# Minibinder design against primosomal replication protein N

Primosomal replication protein N (PriB), from Pseudomonadota, helps bacteria restart stalled DNA replication. The binding site comprised target residues Arg17 to Val25, whose strands turn at Pro20 and Ala21, the strand residues Val52, Leu54 and His89, and the Ser80–Asn82 loop.

Target sequence: MNCITLSGKLVERKALRYTPAGVAVSEGWLQHSSSQIESGVERLVEVEIAVVALGENARWLQAAPLGGAVKLTGFLAAKSRNSKAPVLHVNTLEFLEGNENGSILQEEG

Starting binder, a helical protein of 88 residues: GIERILRKIYEFDENSYAPYEELVDAIEDLDVSEEVKERILAAFNAINKEYYERIVEPGGHSPEEIRRALEENRRRSAEALRRILAEQ

Predicted complex (target, then binder):
Amino acid sequence: MNCITLSGKLVERKALRYTPAGVAVSEGWLQHSSSQIESGVERLVEVEIAVVALGENARWLQAAPLGGAVKLTGFLAAKSRNSKAPVLHVNTLEFLEGNENGSILQEEG
Amino acid sequence: GIERILRKIYEFDENSYAPYEELVDAIEDLDVSEEVKERILAAFNAINKEYYERIVEPGGHSPEEIRRALEENRRRSAEALRRILAEQ
């Protein structure tokens, strides 16, 4: 099982790119902050993770306002064979604040 | 080097992210400046965006038209790569 759900703010988004086969690629960074209980002790958790969306999902990621809160579902994969840095591949995206379209993308897993 | 990038361009006939990541990775592995790597990536993106706008976005092309356009796109990408590297 490789199924990740993560919420945060989209703090950076690269210009839309296209593969040689014409598939849109949207890349960005999700900044997550939460309060977690770990061994009975509350701690603040902050993390930034690279996110990527392809095709129609790329359109949704590009539409998300920068600094806006989103909830993503997807899977983790390495950035490349030469890097252990994880990238969250987006399957669905939900706008949590300022949801102007009311749209929720759902992907068959 | 350059041969790996060329191979990735011509092997890219599926709509998946893994081959695209490998292409980008091969460009990042070139023994050239970061500015040159960005020029190559920008050139590829411009070529691929034009293909998307001409072929993919409007739709309605025959399979043979699509195959020819994709082959031309690959040639343009390879040519841009060689041109940029020759300037270095």

All structures and binding effects here came from model predictions, and experiments might show otherwise. Each design added several swaps to the template, meaning the best binder so far. Swaps always refer to binder positions.

1. Y17M/E21I/N45V/N48M was expected to reduce affinity greatly. No reliable binding pose emerged. In the starting binder, Tyr17 and Glu21 of helix 2 had rested on target Leu54 and Lys79, while Asn45 and Asn48 of helix 3 hydrogen-bonded to the backbone of target Tyr18. Valine and methionine cannot replace those amide bonds, which may have contributed.

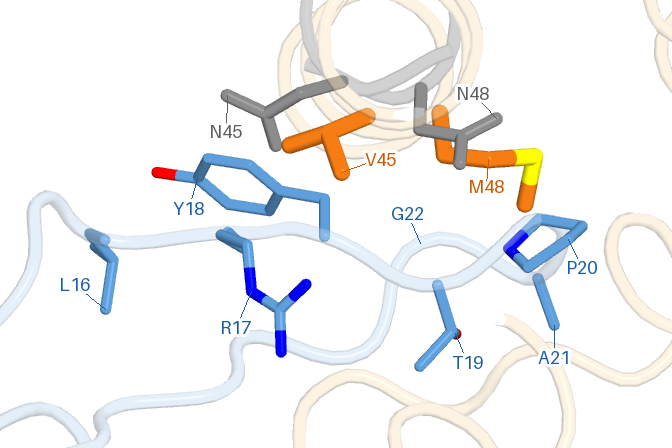
N48M and N45V laid onto the earlier pose beside target Leu16 to Gly22, with old side chains gray, new ones orange and target residues blue. Dashes in these pictures mark polar contacts in a single prediction; the discussion ignores those that don't recur across predictions.

2. F12M/Y52H/L70F left predicted affinity about the same. His52 in helix 3 kept the tyrosine's contact with target Tyr18 and added a hydrogen bond to the Gly22 backbone. Phe70 in helix 4 settled onto target Pro20 and Ala21, which leucine had only grazed. Possibly offsetting this, loop residue Met12 lacked the phenylalanine's contact with target Thr19, and binder Tyr20 lost its bond to target Arg17. The template stayed unchanged.

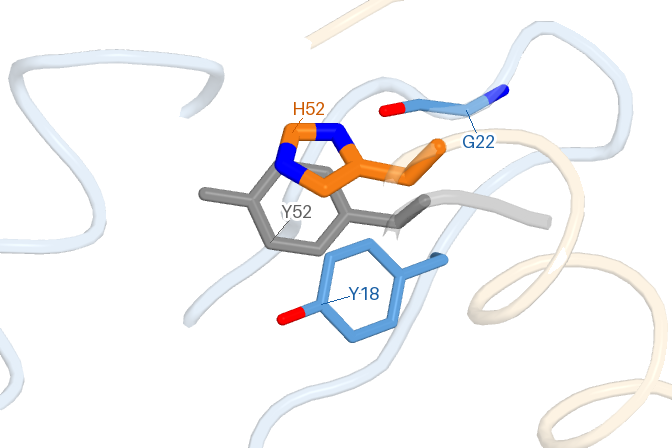
Y52H with target Tyr18 and Gly22.

3. R4E/Y17F/Y52H/L70F outperformed the starting binder in silico and became the template. His52 and Phe70 repeated their gains, this time with Phe12 retained. Where Tyr17 had packed only on target Leu54, Phe17 also reached Val25, Val52 and His89, suggesting that this largely nonpolar patch suited a ring without a hydroxyl. Position 4 in helix 1 had no lasting contact before or after, though its share of the gain could not be separated.

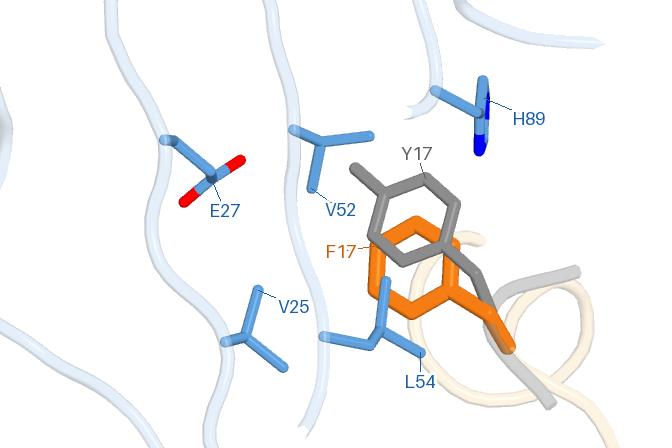
Y17F with target Val25, Glu27, Val52, Leu54 and His89.

4. F12V/E14K/E21D/V56I underperformed the template in silico. Val12 lost the ring's contacts with target Thr19 and Pro20, and Ile56 only brushed target Gly22, where valine had packed. Lys14 and Asp21, like the glutamates they replaced, offered little contact. The binder shifted, gaining some contacts elsewhere but drawing its Phe17 off target Val25 and His89.

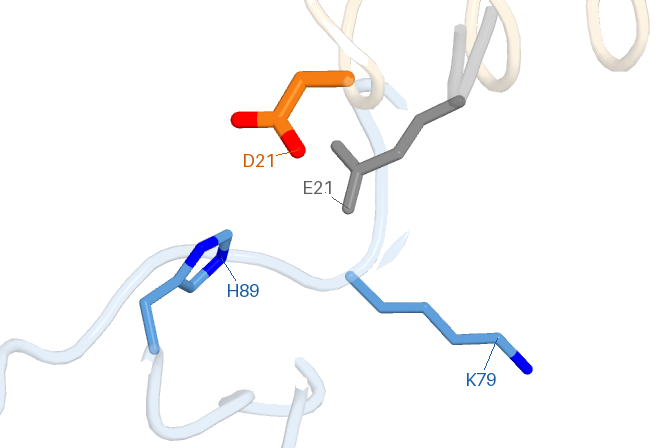
E21D with target Lys79 and His89.

5. F12Y/N48S/S77F was expected to enhance affinity, and all three swaps were carried forward. Phe77 in helix 4 reached target Pro20, which serine had not, joining Tyr12 and Phe70 there. Aromatic faces pack well against proline rings. The smaller Ser48 gave up the asparagine's bond to the target Tyr18 backbone but kept the one to Thr19. Tyr12 no longer touched target Thr19, while binder Glu14 gained hydrogen bonds to it and to the Ala21 backbone.

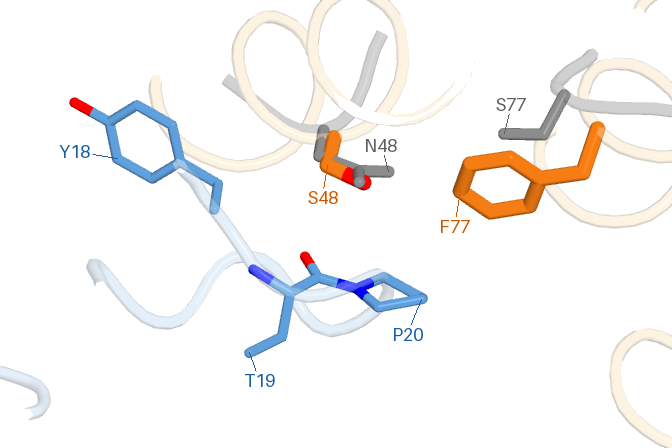
N48S and S77F with target Tyr18, Thr19 and Pro20.

6. E14G/F17D/Y20F/H52Y fell far below the template in silico. Gly14 forfeited the glutamate's hydrogen bonds, and Phe20 in helix 2 lacked the hydroxyl that had bonded to target Arg17. Tyr52 exchanged the bond to the target Gly22 backbone for one to Arg59. Asp17 retained only target Leu54, putting a charge against a nonpolar surface, which was probably unfavorable.

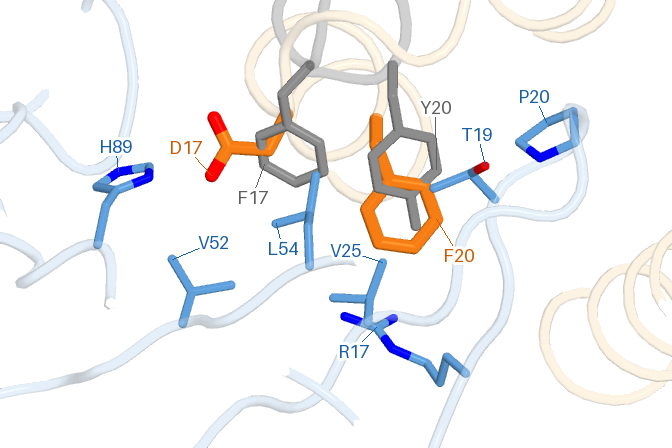
Y20F and F17D with target Arg17, Thr19, Pro20, Val25, Val52, Leu54 and His89.

7. With E14S/D25W/F70V, predicted affinity dropped. Trp25 in helix 2 packed on target Ser80 and Arg81, which aspartate had hardly reached, and bonded to the Lys79 backbone. However, Ser14 lost the bonds to target Thr19 and Ala21, and Val70 fell short of Pro20. Losses at the turn may have outweighed the added contact.

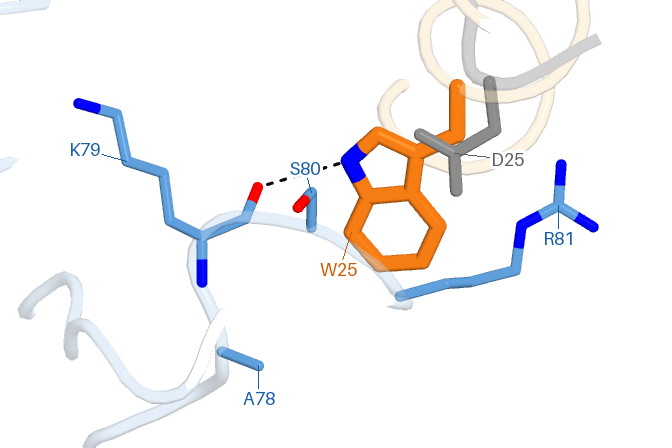
D25W with target Ala78 to Arg81.

8. Y12M/S48N/Y51A was expected to reduce affinity sharply. The model could not place this binder with confidence. The swaps removed the rings of Tyr12 from target Pro20 and of Tyr51, in helix 3, from target Ala21, plausibly loosening the hold on the turn. Asn48 had worked in earlier templates, although it might have fitted less well here than serine.

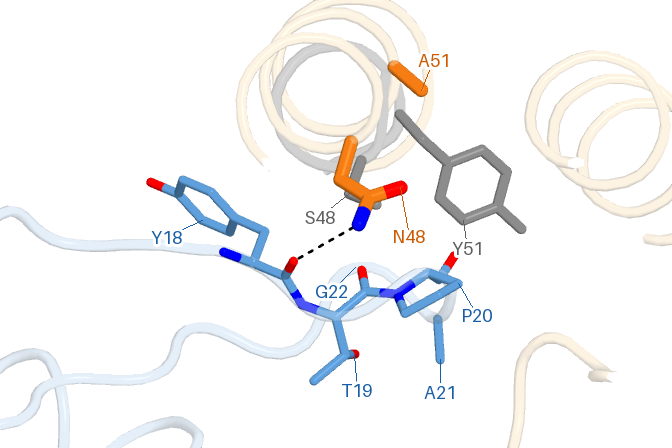
S48N and Y51A with target Tyr18 to Gly22.

9. Y12F/F17G/D29A/F70M underperformed in silico. Having no side chain, Gly17 left target Val25 and His89 and scarcely met Leu54. Ala29 in helix 2 abolished the aspartate's salt bridge to target Arg81, and Met70 touched target Ala21 in place of Pro20. Phe12 covered both of those turn residues, but binder Glu14 lost its hydrogen bonds.

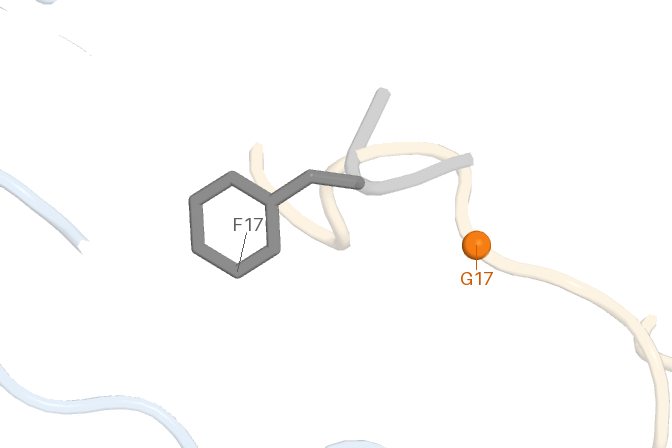
F17G, with the old binder laid onto the new pose.

10. A large loss of affinity was predicted for F17V/E21A/E57K/F77T. Val17 seemed too short to span the patch and only grazed target Leu54, while Thr77 lost the ring's contact with target Pro20. Ala21 gave up a marginal touch on target His89, and position 57 in helix 3 remained off the interface. Binder Glu14 again lost its bonds.

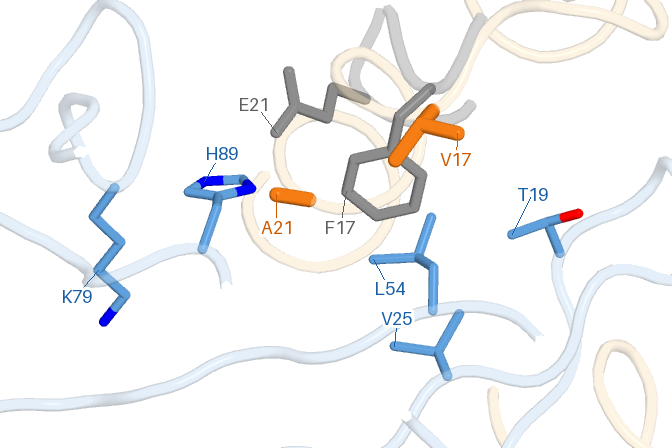
F17V and E21A with target Thr19, Val25, Leu54, Lys79 and His89.

11. F17Q/Y20Q/D29E/V56K underperformed heavily in silico. Its pose was too uncertain to yield contacts. Flexible, polar glutamines replaced the rings that had covered target Val25, Leu54 and His89 and the Arg17–Pro20 stretch, probably costing nonpolar packing. The design also lengthened the acid that had paired with target Arg81 and put a charge where Val56 had met target Gly22.

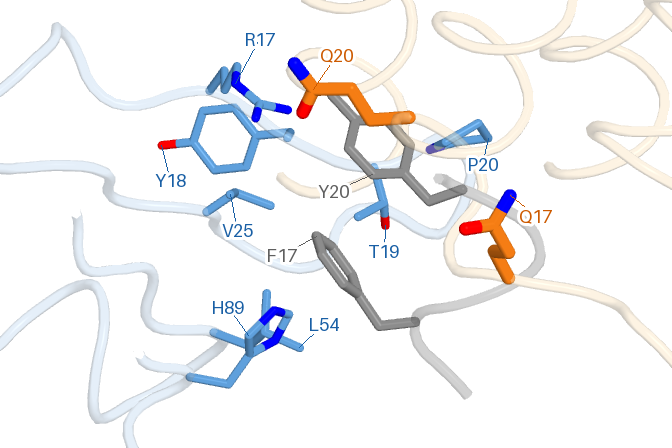
Y20Q and F17Q laid onto the earlier pose, with target Arg17 to Pro20, Val25, Leu54 and His89.

12. N45Q/F70T/F77P was expected to reduce affinity markedly. Gln45 preserved the asparagine's packing on target Arg17 and its bond to the Tyr18 backbone. The likelier trouble lay at target Pro20, which lost both phenylalanines as well as its contact with binder Tyr12. Proline at 77 may also have distorted helix 4.

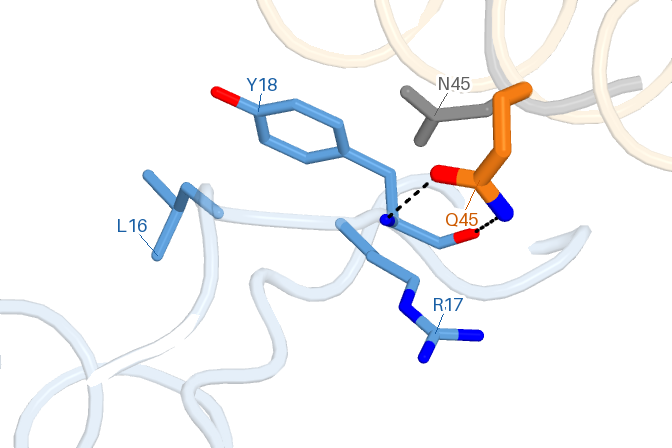
N45Q with target Leu16, Arg17 and Tyr18.

13. K8I/E14T/E21Y outperformed the template in silico and replaced it. Glu21 had hardly reached target His89, whereas Tyr21 hydrogen-bonded to it and packed on both it and Leu54. Binder Phe17 now lay on target Val23 and Leu54, so two rings shared the patch. Thr14 kept contact with target Ala21 without the glutamate's hydrogen bonds, which were evidently dispensable here. Neither lysine nor isoleucine at position 8 in helix 1 made steady contact.

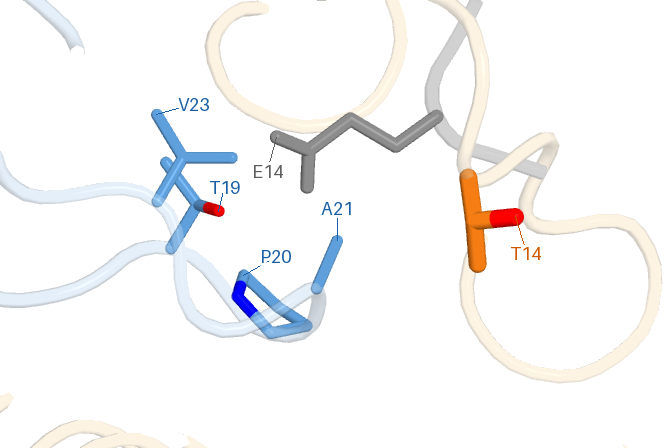
E14T with target Thr19, Pro20, Ala21 and Val23.

14. For D29E/K49Y/F70Y, predicted affinity fell steeply. The contacts did not explain it. Glu29 kept the salt bridge to target Arg81 and the bond to Asn82, Tyr49 in helix 3 packed on target Tyr18 as lysine had, and Tyr70 remained on target Pro20.

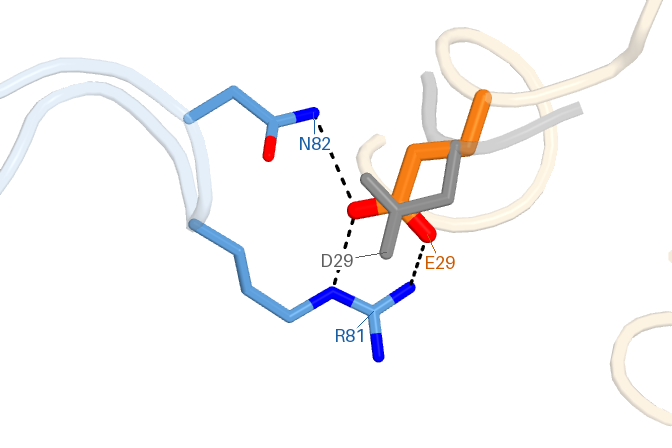
D29E with target Arg81 and Asn82.

15. Y21F/Y51E/H52F/F77G did far worse than the template in silico. No dependable pose was found. Phe21 and Phe52 lacked the polar groups that had bonded to target His89 and the Gly22 backbone. Glu51 and Gly77 removed rings from target Ala21 and Pro20, and glycine also tends to destabilize helices. Any of these could have contributed.

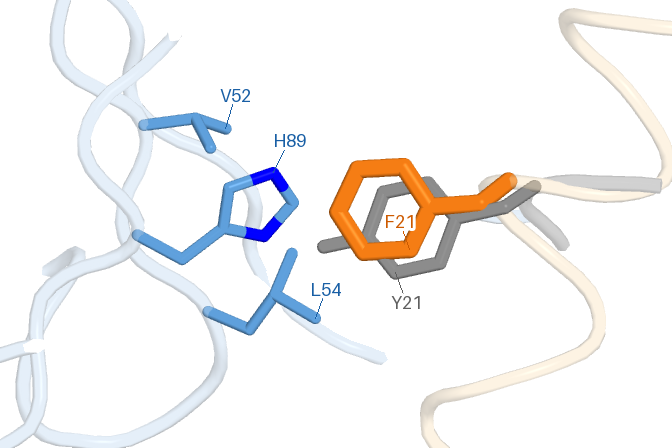
Y21F with target Val52, Leu54 and His89.

16. E4Y/F17M/H52L was expected to reduce affinity substantially. Glu4 had formed a salt bridge with target Arg81 in this template, and Tyr4 lost it. Leu52 still packed on target Tyr18 and Gly22 but could not hydrogen-bond. Met17 reached target Val25, Leu54 and His89, possibly at the expense of binder Tyr21, which lost its hold on His89.

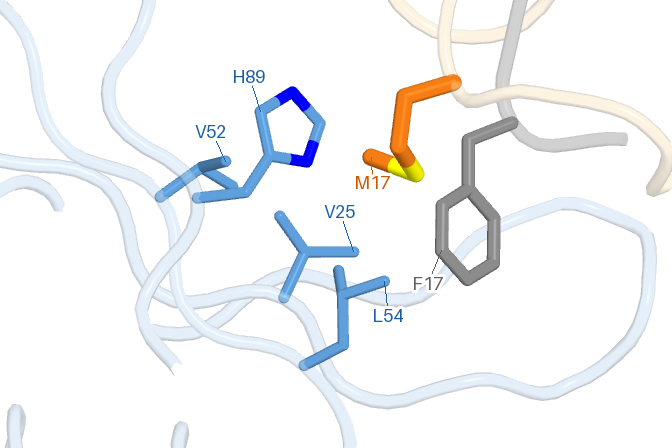
F17M, with the old binder laid onto the new pose, beside target Val25, Val52, Leu54 and His89.

Design 13 was the best overall, far outperforming the starting binder in silico with a confidently predicted interface. It carried R4E/K8I/F12Y/E14T/Y17F/E21Y/N48S/Y52H/L70F/S77F.

Final sequence: GIEEILRIIYEYDTNSFAPYYELVDAIEDLDVSEEVKERILAAFNAISKEYHERIVEPGGHSPEEIRRAFEENRRRFAEALRRILAEQ

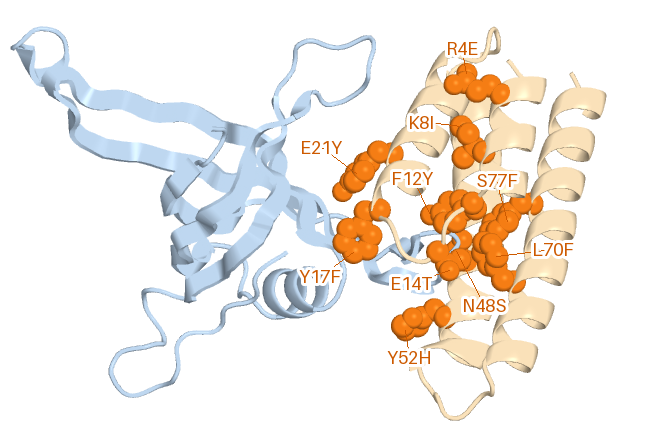
The final complex, with the target pale blue, the binder pale orange and side chains that differ from the start as orange spheres.

Because swaps came in groups, the preferences at individual positions were inferred. Above all, the predictions favored aromatic rings around the target's turn: binder Tyr12, Phe70 and Phe77 on Pro20, and Tyr51 on Ala21. They also favored Phe17, Tyr20 and Tyr21 across target Val23, Val25 and Leu54, with Tyr21 bonding to His89.

Along the target's exposed backbone, the predictions favored polar side chains, with binder Asn45 bonding to Tyr18, Ser48 to Thr19 and His52 to Gly22. Acidic binder residues suited the target's Ser80–Asn82 loop, where Glu4 and Asp29 paired with Arg81 and Asp25 bonded to its backbone.

The predictions argued against small or polar replacements for the rings at binder positions 17, 51, 70 and 77, against nonpolar residues at 45, 48 and 52, and against removing the acids that met target Arg81. Even conservative swaps such as D29E and F70Y called for caution, since they appeared in a design that kept its contacts yet fared far worse in silico.